# Shaping a minibinder to a ferredoxin domain

The surface this binder covers is mostly a stretch of strands and their adjoining loops, where exposed backbone runs beside hydrophobic side chains. It belongs to a (2Fe-2S) ferredoxin domain-containing protein from unclassified Acidobacteriota.

The target sequence: MPRVFRKQVLVCTSEGEGKCASKGSLEVFQKFRDEVKARNLADIIVTKLGCTGQHPTGPTVVIHPDGLWYQRVTPDVVVEIIEQHLVGGKPVERLINPEMKVTG

The starting 74-residue helical minibinder: SSRRAWRRAVRKGKAIMAGKGLVATEEFVDDMLRMFLPMSPKQKVEMVKDTDPEMREFILAMALMVANGLIPAS

Structure prediction before any mutation:
Amino acid sequence: MPRVFRKQVLVCTSEGEGKCASKGSLEVFQKFRDEVKARNLADIIVTKLGCTGQHPTGPTVVIHPDGLWYQRVTPDVVVEIIEQHLVGGKPVERLINPEMKVTG
Amino acid sequence: SSRRAWRRAVRKGKAIMAGKGLVATEEFVDDMLRMFLPMSPKQKVEMVKDTDPEMREFILAMALMVANGLIPAS
């Protein structure tokens, strides 16, 4: 039976010149995956996502299904996003990319 | 009409994600389509290559819907 996930964390990890990977996005992806696993959050999946075109504001993280696009995400804010937003239900407002506004 | 074509694309995207165990809203699928549609062919290929398998089917489906004229390329 396929798992049903409550939330998906999409981490942009594109390689190449000036892209999210060059700004540490792979470390962000690994941190999200490790911390979600450590907390036994089986209803959350962490997924690498290809280039979204948001390189200047990277590392970029998108929270599905919320439709929130976080900018300048570093490994040191991952736990805050997990606990406050993914578990606690309150987006981390200071990290929201204003050019990728929440719809709905 | 193009509105009906867009709605069909959103429904297809939701169905693909549900098949992967992902709860998808129309808003999320709409956002992904709007982000994907203006990408160059090179950017679209790179996105497919760099995206994990659980989302790759969805990304490929978006590319096919654009190529088949189900939603307008822009």

Every structure and outcome here is computed, and none is measured in an experiment. Each mutant is made from the current lead and compared with it, beginning with the starting design. Substitutions always refer to the binder.

## The binder's loops

What does V23E do?

Computed binding stays about level, so the starting design remains the current lead. This loop position hydrogen-bonds to target H64 through its backbone, which glutamate can do as well as valine.

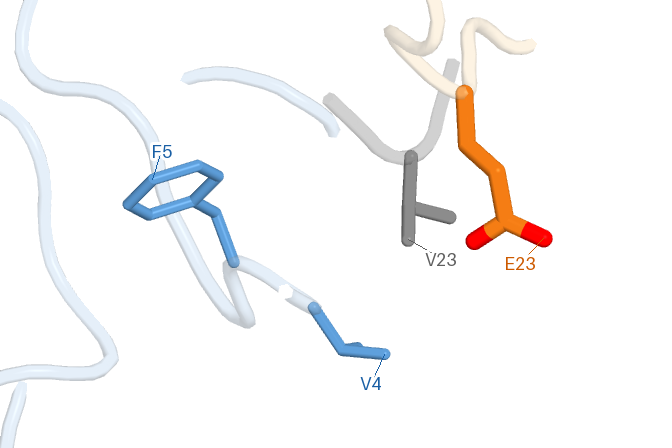
V23E near target V4 and F5, with the old side chain gray, the new one orange and target residues blue. Throughout, dashed lines are the polar contacts of just the one model drawn; only those that persist from model to model count as bonds in the text.

How does G21V+T51D fare?

It is a poorer predicted binder, with no reliable placement on the target. Binder G21 originally grazes target R3, V4 and F5, while binder T51 rests on target L49 and hydrogen-bonds to the backbone of target G50. Valine may restrict the first loop, or aspartate may sit badly against leucine; the pair cannot tell us which.

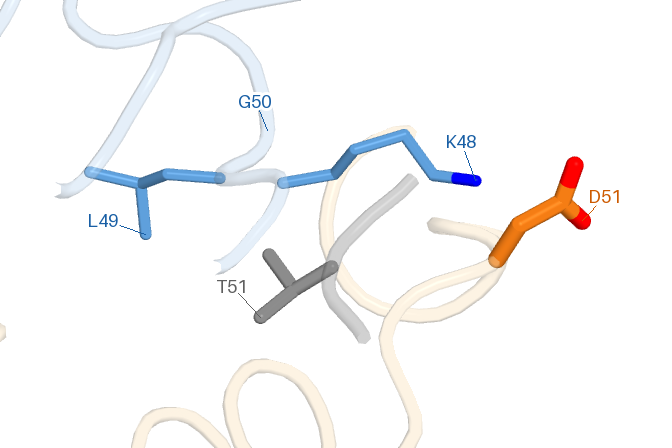
T51D, overlaid on the earlier pose, with target K48, L49 and G50.

What about M47Q+D52W?

This pair is expected to hurt, and its pose is uncertain. In the current lead, M47 of helix 3 lies against target L49 and G50, and loop residue D52 holds target K48 by hydrogen bonds and a salt bridge. Glutamine is more polar than methionine and tryptophan cannot form that bridge, so either could be responsible.

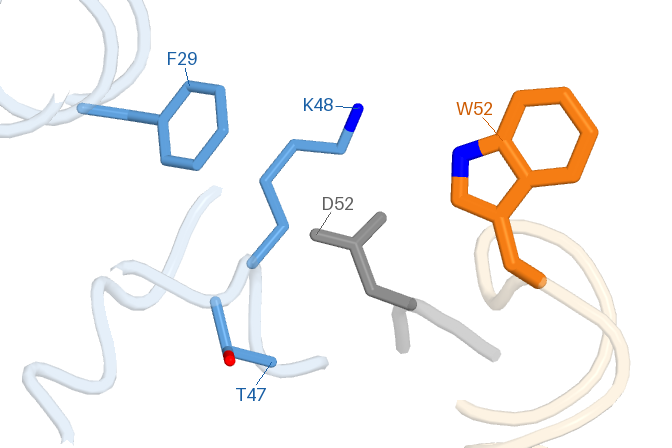
D52W, overlaid on the earlier pose, with target F29, T47 and K48.

Does T25V change anything?

It comes out behind in the prediction, with no dependable pose. The loop threonine only brushes target P65, so contacts do not explain the loss. Its hydroxyl may help shape the binder itself.

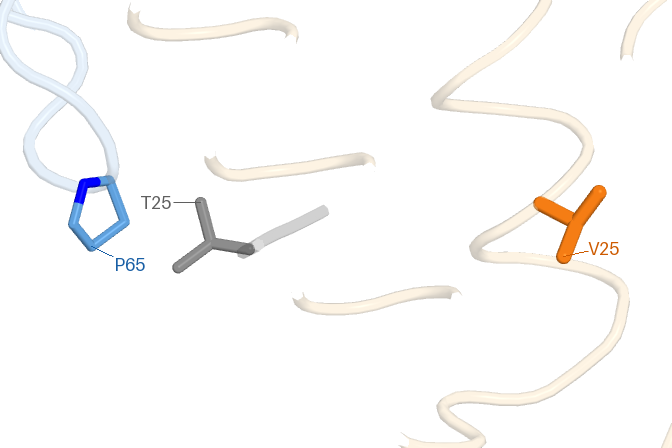
T25V, overlaid on the earlier pose, with target P65.

## Helix 2 and the loop before it

What follows from F28V+D31P?

Computed binding hardly moves, and the current lead stays. The pose does shift: in helix 2, position 28 trades target L10 and H64 for F5 and P65, while position 31 goes from skimming target G67 to resting on H64 and P65. Binder G21 and V23 gain backbone bonds to target R3, but V23 loses its bond to target H64. Gains and losses may cancel.

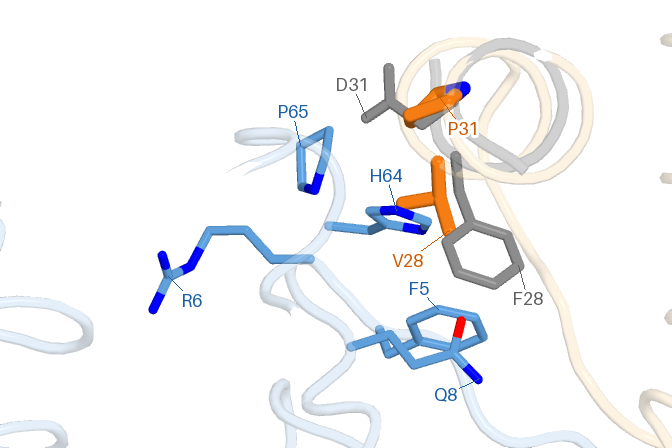
F28V+D31P, with the old binder overlaid on the new pose, beside target F5, Q8, H64 and P65.

How does A24P+D31S compare?

It is a far better predicted binder and becomes the current lead. Binder A24 scarcely reaches target H64, whereas in the shifted pose P24 sits on target F5. Unlike the aspartate, binder S31 hydrogen-bonds to target H64 and the backbone of P65 and G67. Binder G21 also pairs with the backbone of target R3. Proline may steady the loop while the small serine fits close to the target, but neither can be credited alone.

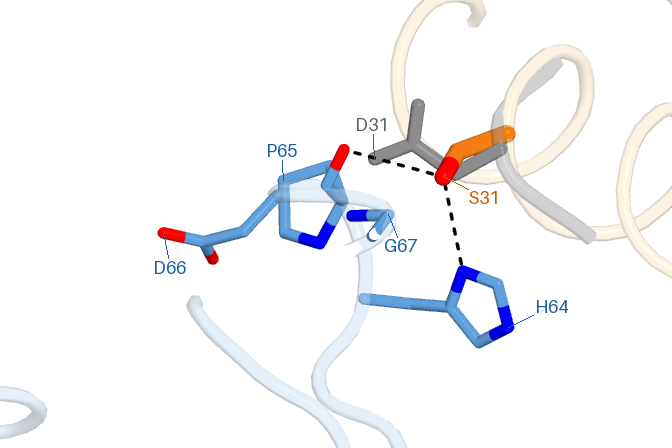
D31S, with the old binder overlaid on the new pose, beside target H64, P65, D66 and G67.

What is the effect of L22P?

Computed binding goes down. Leucine lies against target R3, while proline meets target F5 and I45 instead. Binder G21 loses its backbone bond to target R3, and binder M17 leaves target F5. Proline's constrained backbone probably bends the loop out of alignment.

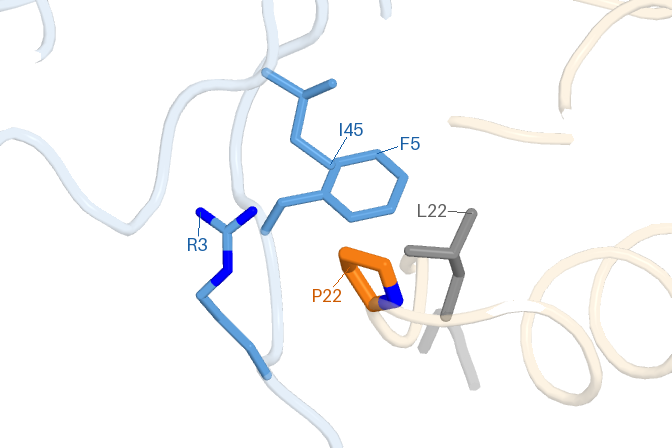
L22P with target R3, F5 and I45.

Where does P24K+F28Y land?

It comes out behind in the prediction. Lysine gives up proline's contact with target F5 and finds no stable partner. Tyrosine keeps most of phenylalanine's contacts and adds a hydrogen bond to target Q8, but loses target P65. The extra bond is not enough to carry the pair.

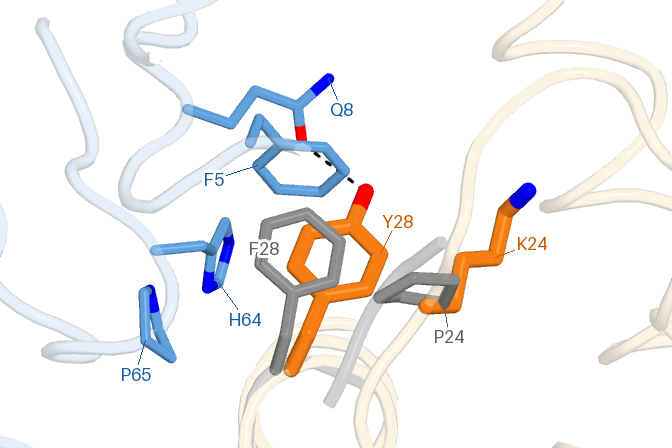
P24K+F28Y with target F5, Q8, H64 and P65.

## Along the target's exposed backbone

What happens with T51V?

Computed binding goes up sharply, and this mutant becomes the current lead. Valine keeps threonine's contact with target L49 but gives up the hydrogen bond to target G50. A methyl in place of the hydroxyl plausibly suits the neighboring leucine better. Binder M32 and M39 also gain contacts with target L10 and W69 respectively, although binder D50 now lies near the similarly charged target E15.

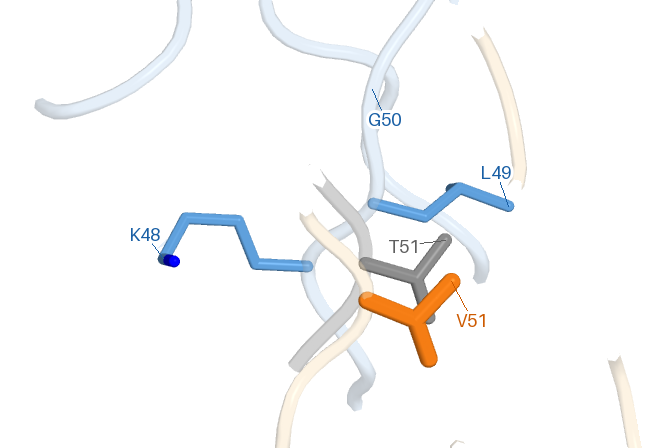
T51V with target K48, L49 and G50.

How does V23F perform?

It is expected to hurt badly. In the current lead, binder V23 fits against target R3 and V4 and makes a backbone bond to R3. Phenylalanine preserves the bond but packs against target P2 instead, suggesting that the ring cannot settle where valine does.

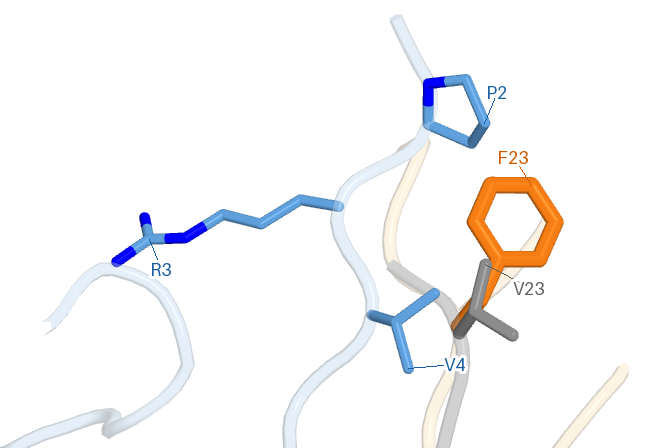
V23F with target P2, R3 and V4.

And V23W?

It too is a much poorer predicted binder. Tryptophan retains valine's contacts and adds target P2, but binder L22 loses target I45 and binder M39 loses target W69. Accommodating a large ring here may disturb the wider fit.

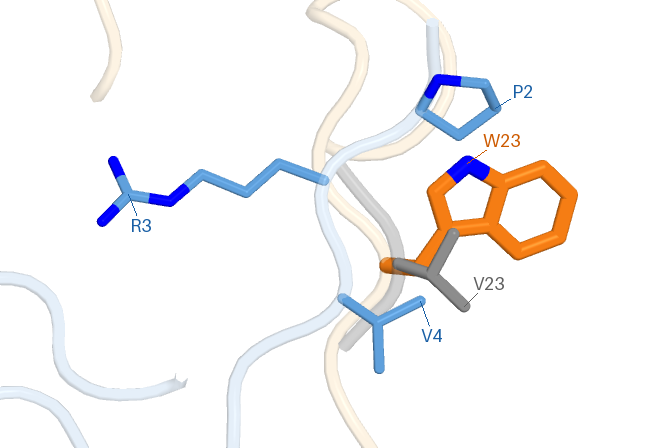
V23W with target P2, R3 and V4.

What comes of V23N+F28Q?

Computed binding drops steeply. Asparagine keeps the backbone bond to target R3 but no longer packs against it. Glutamine hydrogen-bonds to the backbone of target F5 and R6, giving up phenylalanine's packing on target Q8 and H64. The new bonds probably cannot replace the lost hydrophobic surface, though each substitution's share is unknown.

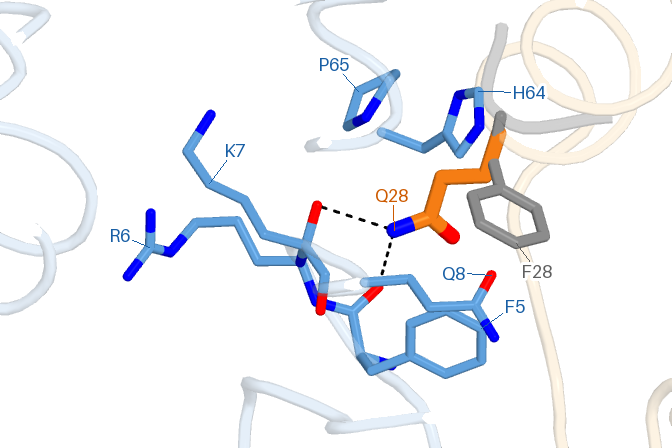
F28Q with target F5, R6, Q8, H64 and P65.

How does F28Y+D52E turn out?

It comes out behind in the prediction. Tyrosine again adds a hydrogen bond to target Q8. Glutamate keeps aspartate's charge yet loses the salt bridge and the backbone-to-backbone bond with target K48, perhaps because it is a carbon longer. Tyrosine appears in both this pair and an earlier unfavorable one, so it may also contribute.

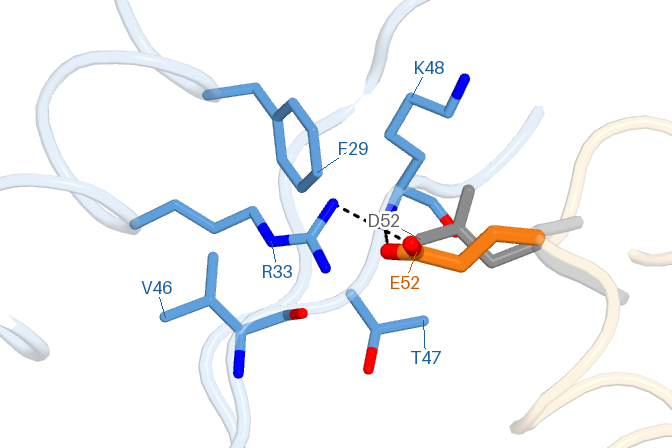
D52E with target F29, R33, V46, T47 and K48.

What does G21V+V23F give?

It gives a far poorer predicted binder with no trustworthy pose. Both loop positions bond to the backbone of target R3 in the current lead. V23F is already very costly alone, so the part played by G21V remains unclear.

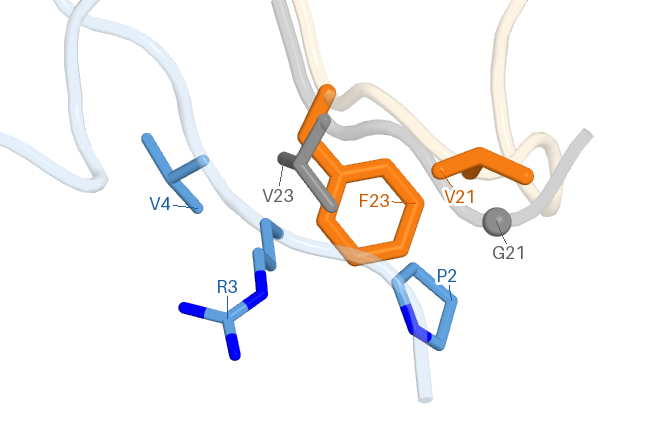
G21V+V23F with target P2, R3 and V4.

## Around target I45

What does M55D bring?

It is expected to hurt. The methionine in helix 4 covers target I45 and T47. Aspartate still touches T47 and hydrogen-bonds to it, but no longer reaches I45. A short, charged side chain seems a poor exchange for that hydrophobic cover.

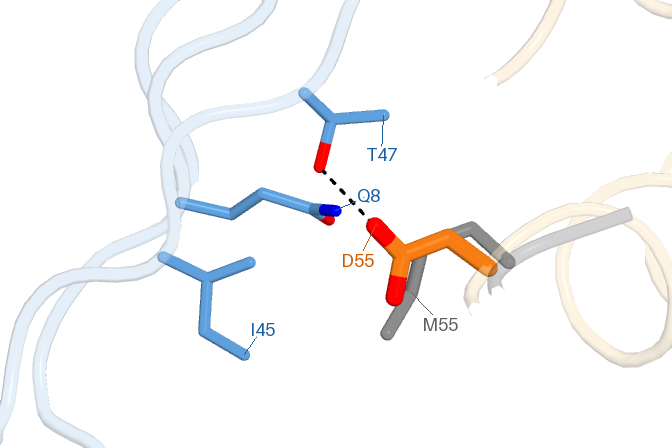
M55D with target Q8, I45 and T47.

How does L22A fare?

Computed binding goes down a long way, and the pose becomes uncertain. In the current lead this leucine spans target R3 and I45. Alanine is probably too small to bridge them.

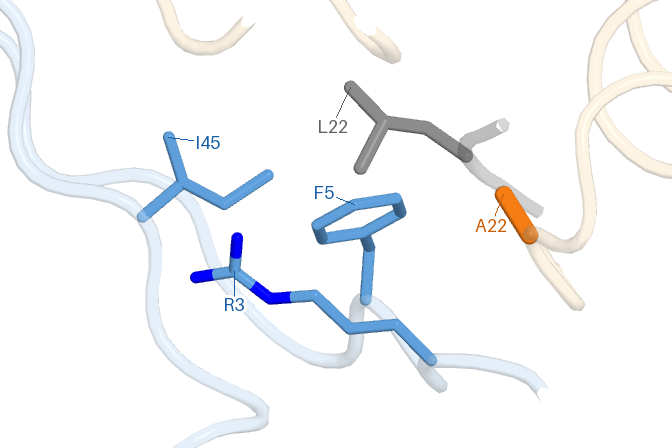
L22A with target R3, F5 and I45.

What about L22F?

It comes out ahead in the prediction and becomes the current lead. Phenylalanine keeps leucine's contacts with target R3 and I45 and adds target F5. Together with the alanine and proline mutants, this suggests a site that rewards a large hydrophobic side chain on an unconstrained backbone.

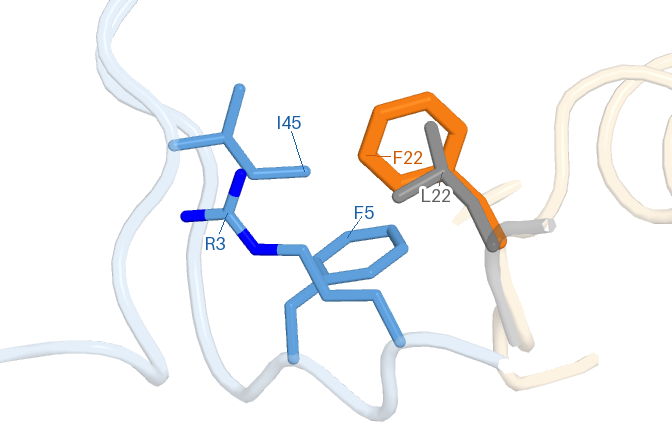
L22F with target R3, F5 and I45.

## The whole interface

The best design overall carries L22F+A24P+D31S+T51V. It is a far better predicted binder than the start, and its interface is modelled with confidence.

Its sequence: SSRRAWRRAVRKGKAIMAGKGFVPTEEFVDSMLRMFLPMSPKQKVEMVKDVDPEMREFILAMALMVANGLIPAS

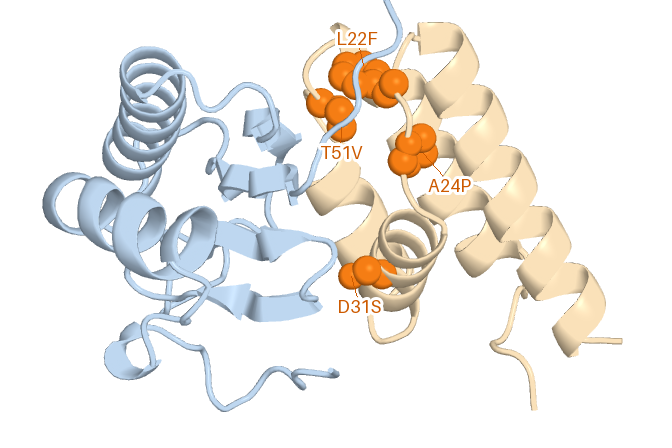
The final complex, with the target pale blue, the binder pale orange and side chains that differ from the start as orange spheres.

Near the target's N-terminus, the predictions favor a binder loop that pairs with the backbone of target R3 through G21 and V23. They prefer a large hydrophobic residue at binder position 22, against target R3, F5 and I45, and a compact valine at 23. Binder P24 on target F5 and binder S31 bonding to target H64 and P65 are favored as a pair. Binder F28 is worth keeping over target F5, Q8 and H64, though it is never varied alone.

Across the interface, the predictions favor nonpolar binder V51 against target L49 and binder M55 over target I45 and T47. Binder M47 beside target L49 and the salt bridge from binder D52 to target K48 also look worth retaining, on evidence from paired substitutions only.

They disfavor alanine or proline at binder position 22, aromatic rings at 23, valine at 25 and aspartate at 55. On this modelled surface, an added hydrogen bond is a poor reason to give up hydrophobic packing.